Mutating a minibinder against a biotin-requiring enzyme

The target was a biotin-requiring enzyme from Eubacteriales, or possibly one domain of it. Its binding site lay mostly on strands and loops, mixing exposed hydrophobic side chains with charged ones.

Target sequence: MKKYRISLNGKTYEVEVEEINEVNDKVEAKEPSKTVEKVTPITQKKTSSQGEDVKAPMPGNIISINVNEGDNVKSGEVLLILEAMKMENEIVAPVDGKISSINISKGASVAAGDVLITIS

Starting binder: SSAERAALRRLARRLVRILERETRGMGAIGAVASMPEAMERMRAYDLNEGRELSEAEMRLLMRAMMREIQFVYHRRLRRQ

Folding the sequences together gives this model.
């Protein structure tokens, strides 16, 4: 067990976490049946569905773009690096899919909500 | 250590849930825009070792938090 004292937004929290990569509250998640019967064809549904916009979560500058149009990506894969508030942030794919357009370039300034990349 | 990195990622998930709760009335874009400011001023102290987190540990924590925030942001904007 690791215990931390966090000062955040003028408030103090004491947070206790396990050192092992096991999460107990998921035992209670009671995945009663959803994952068992939802066996579906892989990936093909995404290629035939509507595109997904990857929007900037905050204003900042694009440091690098790690993908190209036409690339296939998986959920969680790093697409680009955004500099915001003196921190380099990995912008990741929210879903599996193919990069259909890249709406920004390296060095560009973006605002919160600007569409960066479209995945289909 | 790998165990410590895993603990920091778990901590990050909990902190993002706290921030999400505290920003519930702001909408997705406003909530996410306020979080980097809060994170920049955040302080973290390891009670087991009796010290503040190192610069590297703090960087891992903040990067893990930002990754979690993006999934919250996407879910809110994807479905209205």
């Amino acid at each position: 067990m690791k215990k931390y004292r966090i000062s955040l937004n003028g408030k103090t929290y004491e947070v206790e976490v396990e050192e092992i990569n096991e999460v107990n509250d998921k035992v209670e998640a009671k995945e009663p049946s959803k994952t068992v019967e939802k066996v579906t064809p892989i990936t093909q549904k995404k290629t035939s569905s509507q595109g997904e916009d990857v929007k900037a979560p905050m204003p900042g500058n694009i440091i690098s773009i790690n993908v190209n149009e036409g690339d296939n990506v998986k959920s969680g894969e790093v697409l680009l690096i955004l500099e915001a508030m003196k921190m380099e942030n990995e912008i990741v794919a929210p879903v599996d899919g193919k990069i259909s357009s890249i709406n920004i370039s390296k060095g560009a300034s973006v605002a919160a909500g600007d569409v960066l990349i479209t995945i289909s | 250590s790998s165990a410590e990195r895993a603990a920091l990622r778990r901590l990050a998930r909990r902190l993002v849930r706290i921030l999400e709760r505290e920003t519930r009335g702001m909408g997705a874009i406003g909530a996410v825009a306020s979080m980097p400011e809060a994170m920049e001023r955040m302080r973290a102290y390891d009670l087991n070792e009796g010290r503040e987190l190192s610069e590297a540990e703090m960087r891992l924590l903040m990067r893990a938090m930002m990754r979690e925030i993006q999934f919250v942001y996407h879910r809110r904007l994807r479905r209205q």

The 80-residue binder set three helices and a short strand against this site. All structures and outcomes here were computed by modelling and evaluating interfaces, and none was measured. Each mutant was compared with the parent sequence, the best design up to that point.

The first mutation was L to K at position 11, where the first helix packed against target Y4, I6 and V15. The mutant was a much poorer predicted binder. It could not be placed reliably, probably because a charge is costly in such a hydrophobic patch.

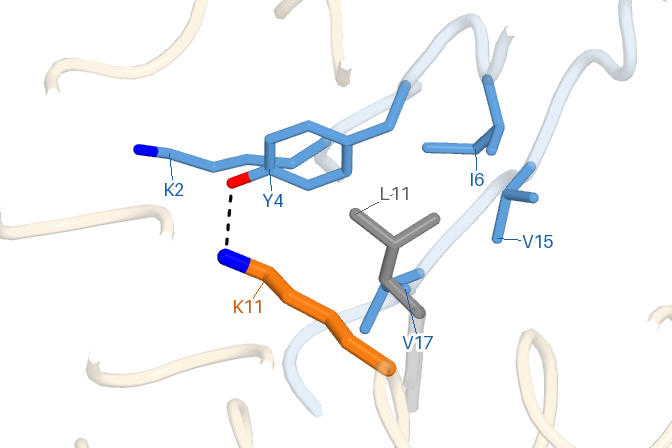
L to K at binder position 11 near target Y4, I6 and V15, with the old side chain gray, the new one orange and target residues blue. Throughout, dashed lines are the polar contacts of just the one model drawn; the text goes by what most predictions agree on, which may be fewer bonds.

E to M at position 40 replaced a second-helix glutamate that formed a salt bridge with target K86. Predicted binding was essentially unchanged. The methionine lay against target M85, so a nonpolar contact may have compensated for the lost ion pair.

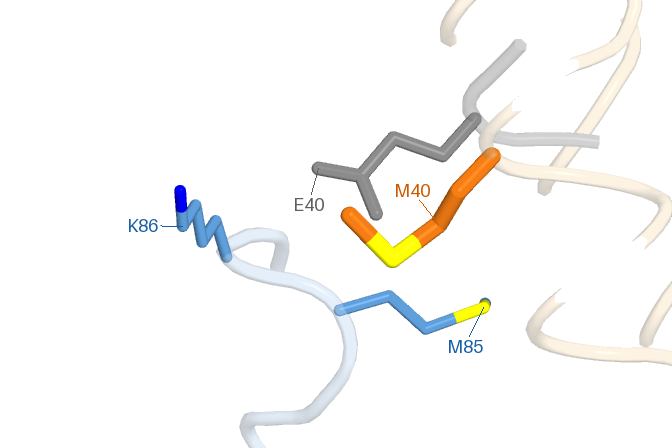
E to M at position 40, with target M85 and K86.

Next came E to G at position 37, A to E at 44 and F to L at 71. E37 had no persistent contact, A44 grazed target R5 and I6, and F71 rested on target V92 and P94. This was a far poorer predicted binder, with no dependable pose. Glycine could have loosened the helix, glutamate disturbed the strand, or leucine covered less surface.

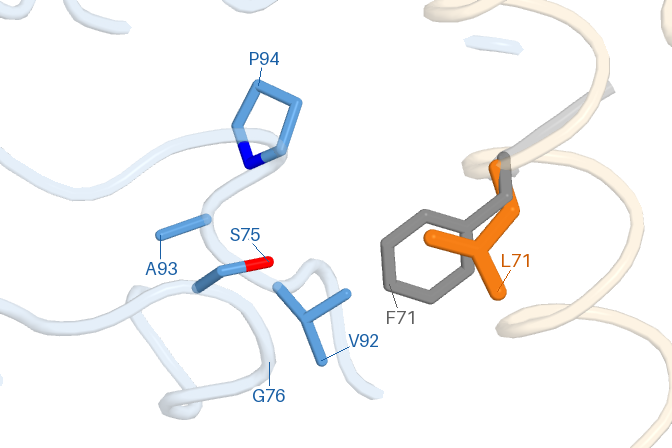
F to L at position 71, overlaid on the parent's pose, with target V92 and P94.

E to A at position 37 changed that noncontacting glutamate alone. The result was a comparable predicted binder. Alanine made no lasting contact either, as might be expected outside the interface.

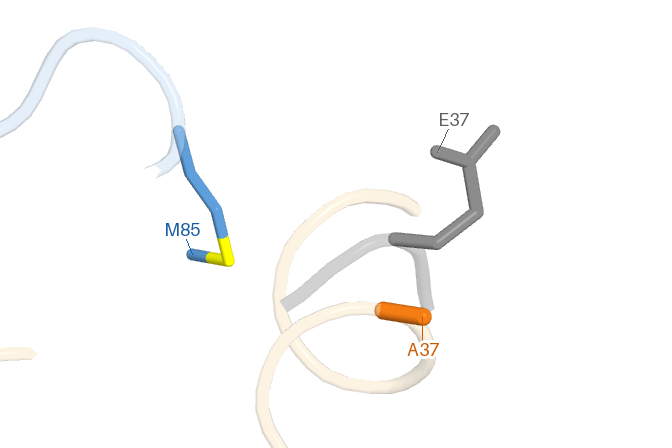
E to A at position 37, with target M85.

Another mutant combined E to Q at position 40, R to Y at 63 and L to M at 77. In the parent sequence, E40 paired with target K86, R63 brushed target E88, and L77 packed on target K55. It was a poorer predicted binder, and its placement was uncertain. The salt bridge alone seemed an unlikely cause, since methionine had replaced it harmlessly.

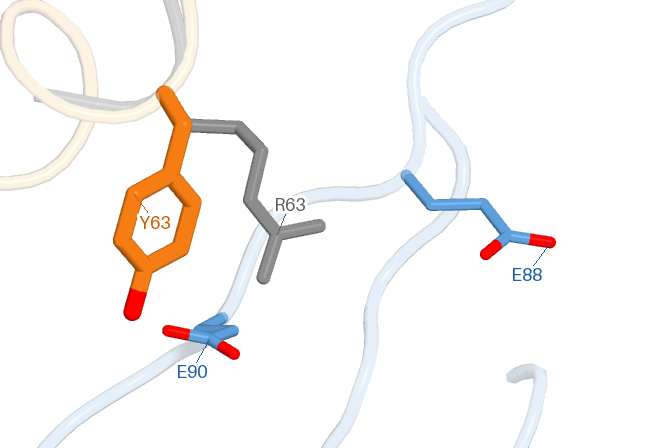
R to Y at position 63, overlaid on the parent's pose, with target E88 and E90.

H to F at position 74 altered a third-helix residue lying on target P94. The change gave a poorer predicted binder. Phenylalanine kept P94 and reached target V54 and K55, while binder R14 lost its hydrogen bond to the target E16 backbone. These contacts did not clearly explain the decline.

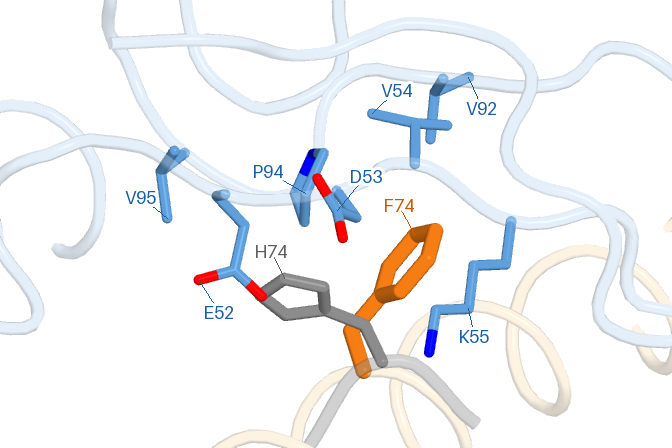
H to F at position 74, with target V54, K55 and P94.

L to Y at position 15 was tried with A to F at 38 and R to N at 43. L15 packed on target I6, A38 skimmed target L8 and N9, and R43 was hydrogen-bonded, backbone to backbone, with target S7. A much poorer predicted binder resulted, without a trustworthy pose. The added rings may have crowded the interface, or asparagine may have weakened the strand.

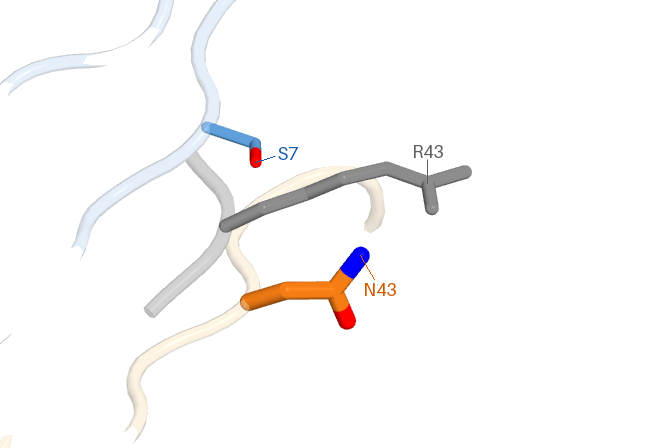
R to N at position 43, with target S7.

R to F at position 43, the partner of target S7, came with Q to R at 70 and Y to L at 73. Q70 packed on target I91 and hydrogen-bonded to the E90 and V92 backbone. Y73 covered target K55, A56 and P57 and bonded to the A56 and G113 backbone. The mutant was a far poorer predicted binder and had no settled pose. Disrupting the third helix's hydrogen bonds was a plausible cause, though unproven.

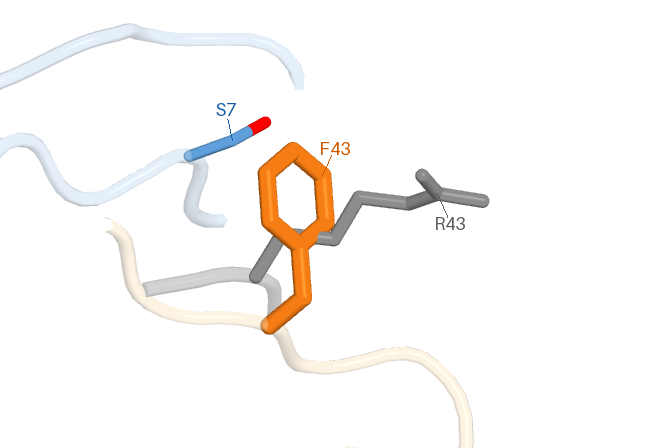
R to F at position 43, overlaid on the parent's pose, with target S7.

E to R at position 37 reversed the charge of a residue with no regular target partner. The prediction hardly moved. Arginine found no partner either, suggesting that charge mattered little there.

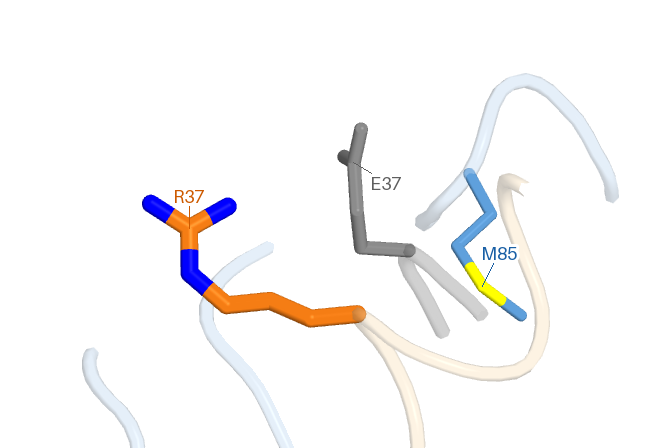
E to R at position 37, with target M85.

The next mutant carried R to N at position 10, M to L at 42 and E to R at 49. R10 lay on target V17 and hydrogen-bonded to the I20 backbone, M42 packed on target I6 and L8, and E49 only grazed target K2. It proved a poorer predicted binder, with an unreliable pose. Asparagine may have been too short, leucine the wrong shape, or arginine repelled by K2.

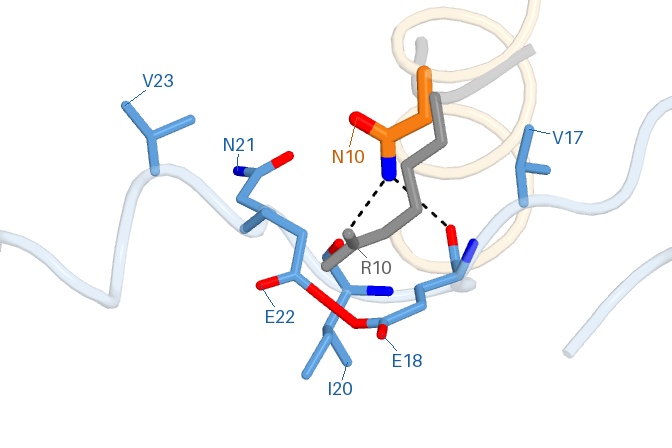
R to N at position 10, with target V17 and I20.

P to L at position 36 changed a second-helix residue sitting against target M58 and M85. This mutant was a much better predicted binder and became the parent sequence. Leucine kept both methionine contacts, and new packing appeared between binder I29 and target A112, binder A38 and target L8, and binder H74 and target V54. Leucine probably fitted the methionines more fully and, by restoring a backbone NH, may have steadied the helix.

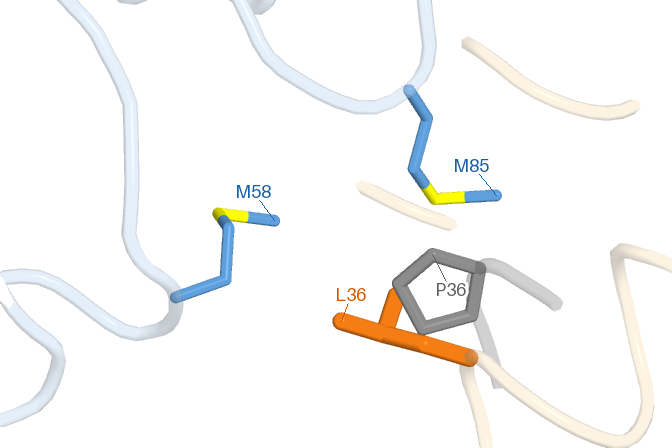
P to L at position 36, with target M58 and M85.

On that background came L to M at position 15, M to H at 62 and F to D at 71, whose old side chains packed on target I6, M87 and V92, respectively. Together they made a far poorer predicted binder. M15 still reached I6, but H62 scarcely met M87 and D71 had no stable contact. Putting polar groups against hydrophobic surface was the likely cost.

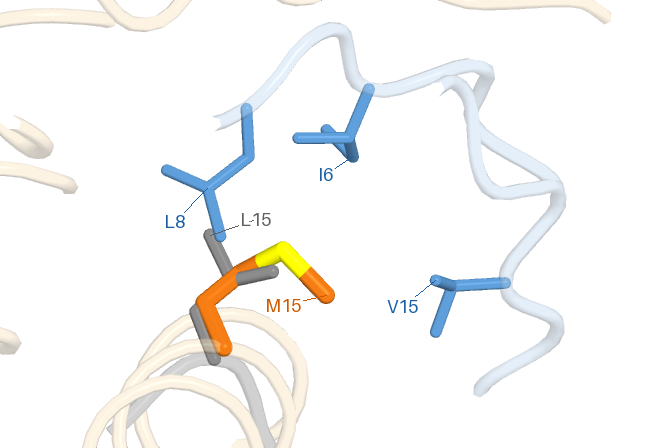
L to M at position 15, with target I6, L8 and V15.

G to A at position 30 was combined with E to M at 40 and A to V at 44. G30 had no consistent contact, E40 by now rested on target M85, and A44 lightly touched target R5 and I6. The mutant was a better predicted binder, and all three mutations joined L36 in the parent sequence. A30 remained out of contact, M40 stayed on M85, and V44 packed on target Y4 and I6, although binder L11 and M42 lost I6. Valine suits strands and alanine suits helices, so either might have helped, but neither was tested alone.

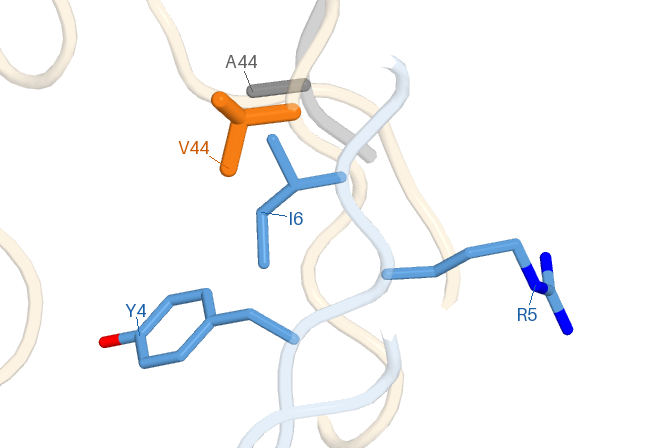
A to V at position 44, with target Y4, R5 and I6.

R to E at position 43 changed a residue that both packed on target S7 and paired with its backbone. It was neither a better nor a poorer predicted binder. Glutamate lost the packing but kept the backbone bond, which was presumably what counted.

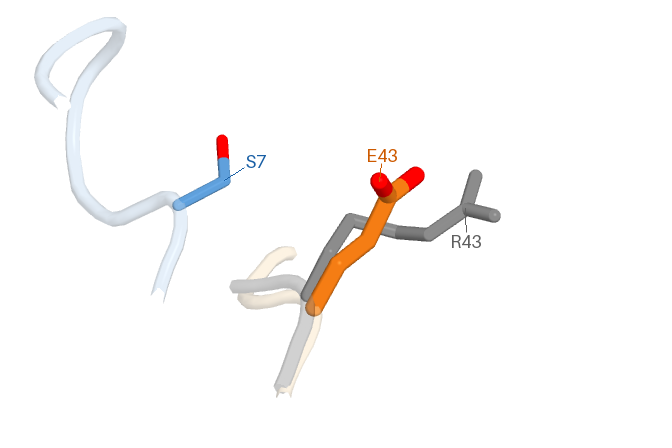
R to E at position 43, with target S7.

R to F at position 63 replaced an arginine in glancing contact with target E88. Predicted binding stayed about level. The ring settled on target E90, a charged neighbour that probably offered little hydrophobic reward.

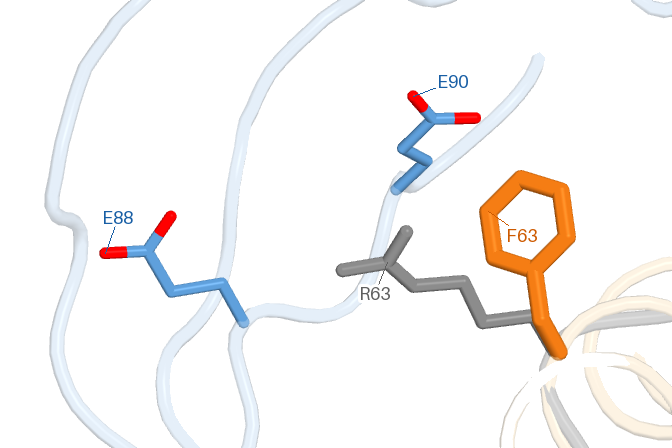
R to F at position 63, with target E88 and E90.

A to I at position 7 accompanied Q to E at 70 and R to V at 78. A7 touched target K2 and E19, Q70 bonded to the target E90 and V92 backbone, and R78 formed a salt bridge with target E52. The outcome was a much poorer predicted binder. I7 added target Y4 and V17, but E70 lost the hydrogen bonds, V78 had no partner, and binder F71 left target V92. Glutamate cannot donate hydrogen bonds as glutamine does, which may have loosened the third helix.

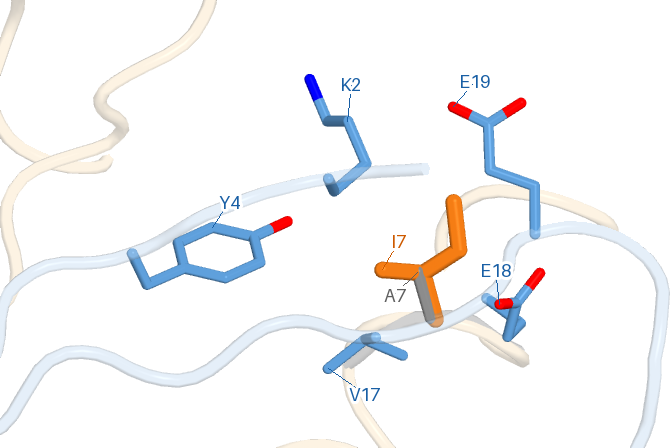
A to I at position 7, with the parent overlaid on the new pose, and target K2, Y4, V17 and E19.

D to Q at position 46 came with N to Y at 48 and Q to M at 70. D46 made a salt bridge with target K2, N48 bonded to the target K3 backbone, and Q70 to that of target E90 and V92. This was a far poorer predicted binder. All those polar links disappeared, and binder F71 again lost target V92. Q46 still lay on target Y4, Y48 spread over target M1 to K3 and bonded to E16, and M70 packed on target N89, evidently without making up the loss.

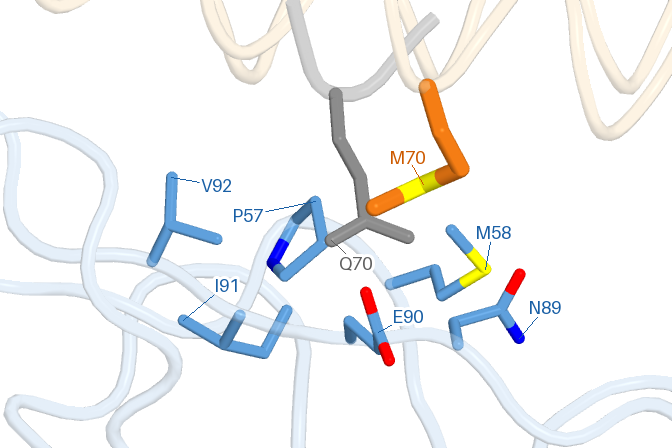
Q to M at position 70, with target N89, E90, I91 and V92.

The best design overall carried A30, L36, M40 and V44. It was a much better predicted binder than the start, with a confidently modelled interface.

Final binder: SSAERAALRRLARRLVRILERETRGMGAIAAVASMLEAMMRMRVYDLNEGRELSEAEMRLLMRAMMREIQFVYHRRLRRQ

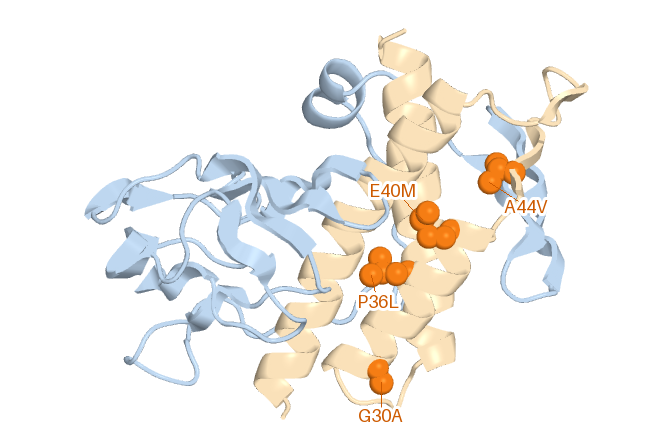
The final complex, with the target pale blue, the binder pale orange and the side chains changed from the start as orange spheres.

The predictions favored hydrophobic side chains on two regions of the target. Around target Y4, I6 and V15, these were binder L11, L15 and V44, beside a strand whose backbone paired with target K3, R5 and S7. At target M58 and M85, leucine in place of proline at binder position 36 gave the clearest predicted gain.

They also favored keeping the third helix's contacts: nonpolar M62 and F71 on target M87 and V92, the Y73 ring over target P57, and the Q70 amide against the target backbone. The salt bridges from binder D46 and R78 to target K2 and E52 looked worth preserving too. All of these residues were changed only in combination, so their individual importance remained uncertain.

Binder positions 37, 40, 43 and 63 tolerated the single mutations tried. The predictions argued against lysine at 11, phenylalanine at 74 and, more tentatively, giving up specific hydrogen bonds for extra packing.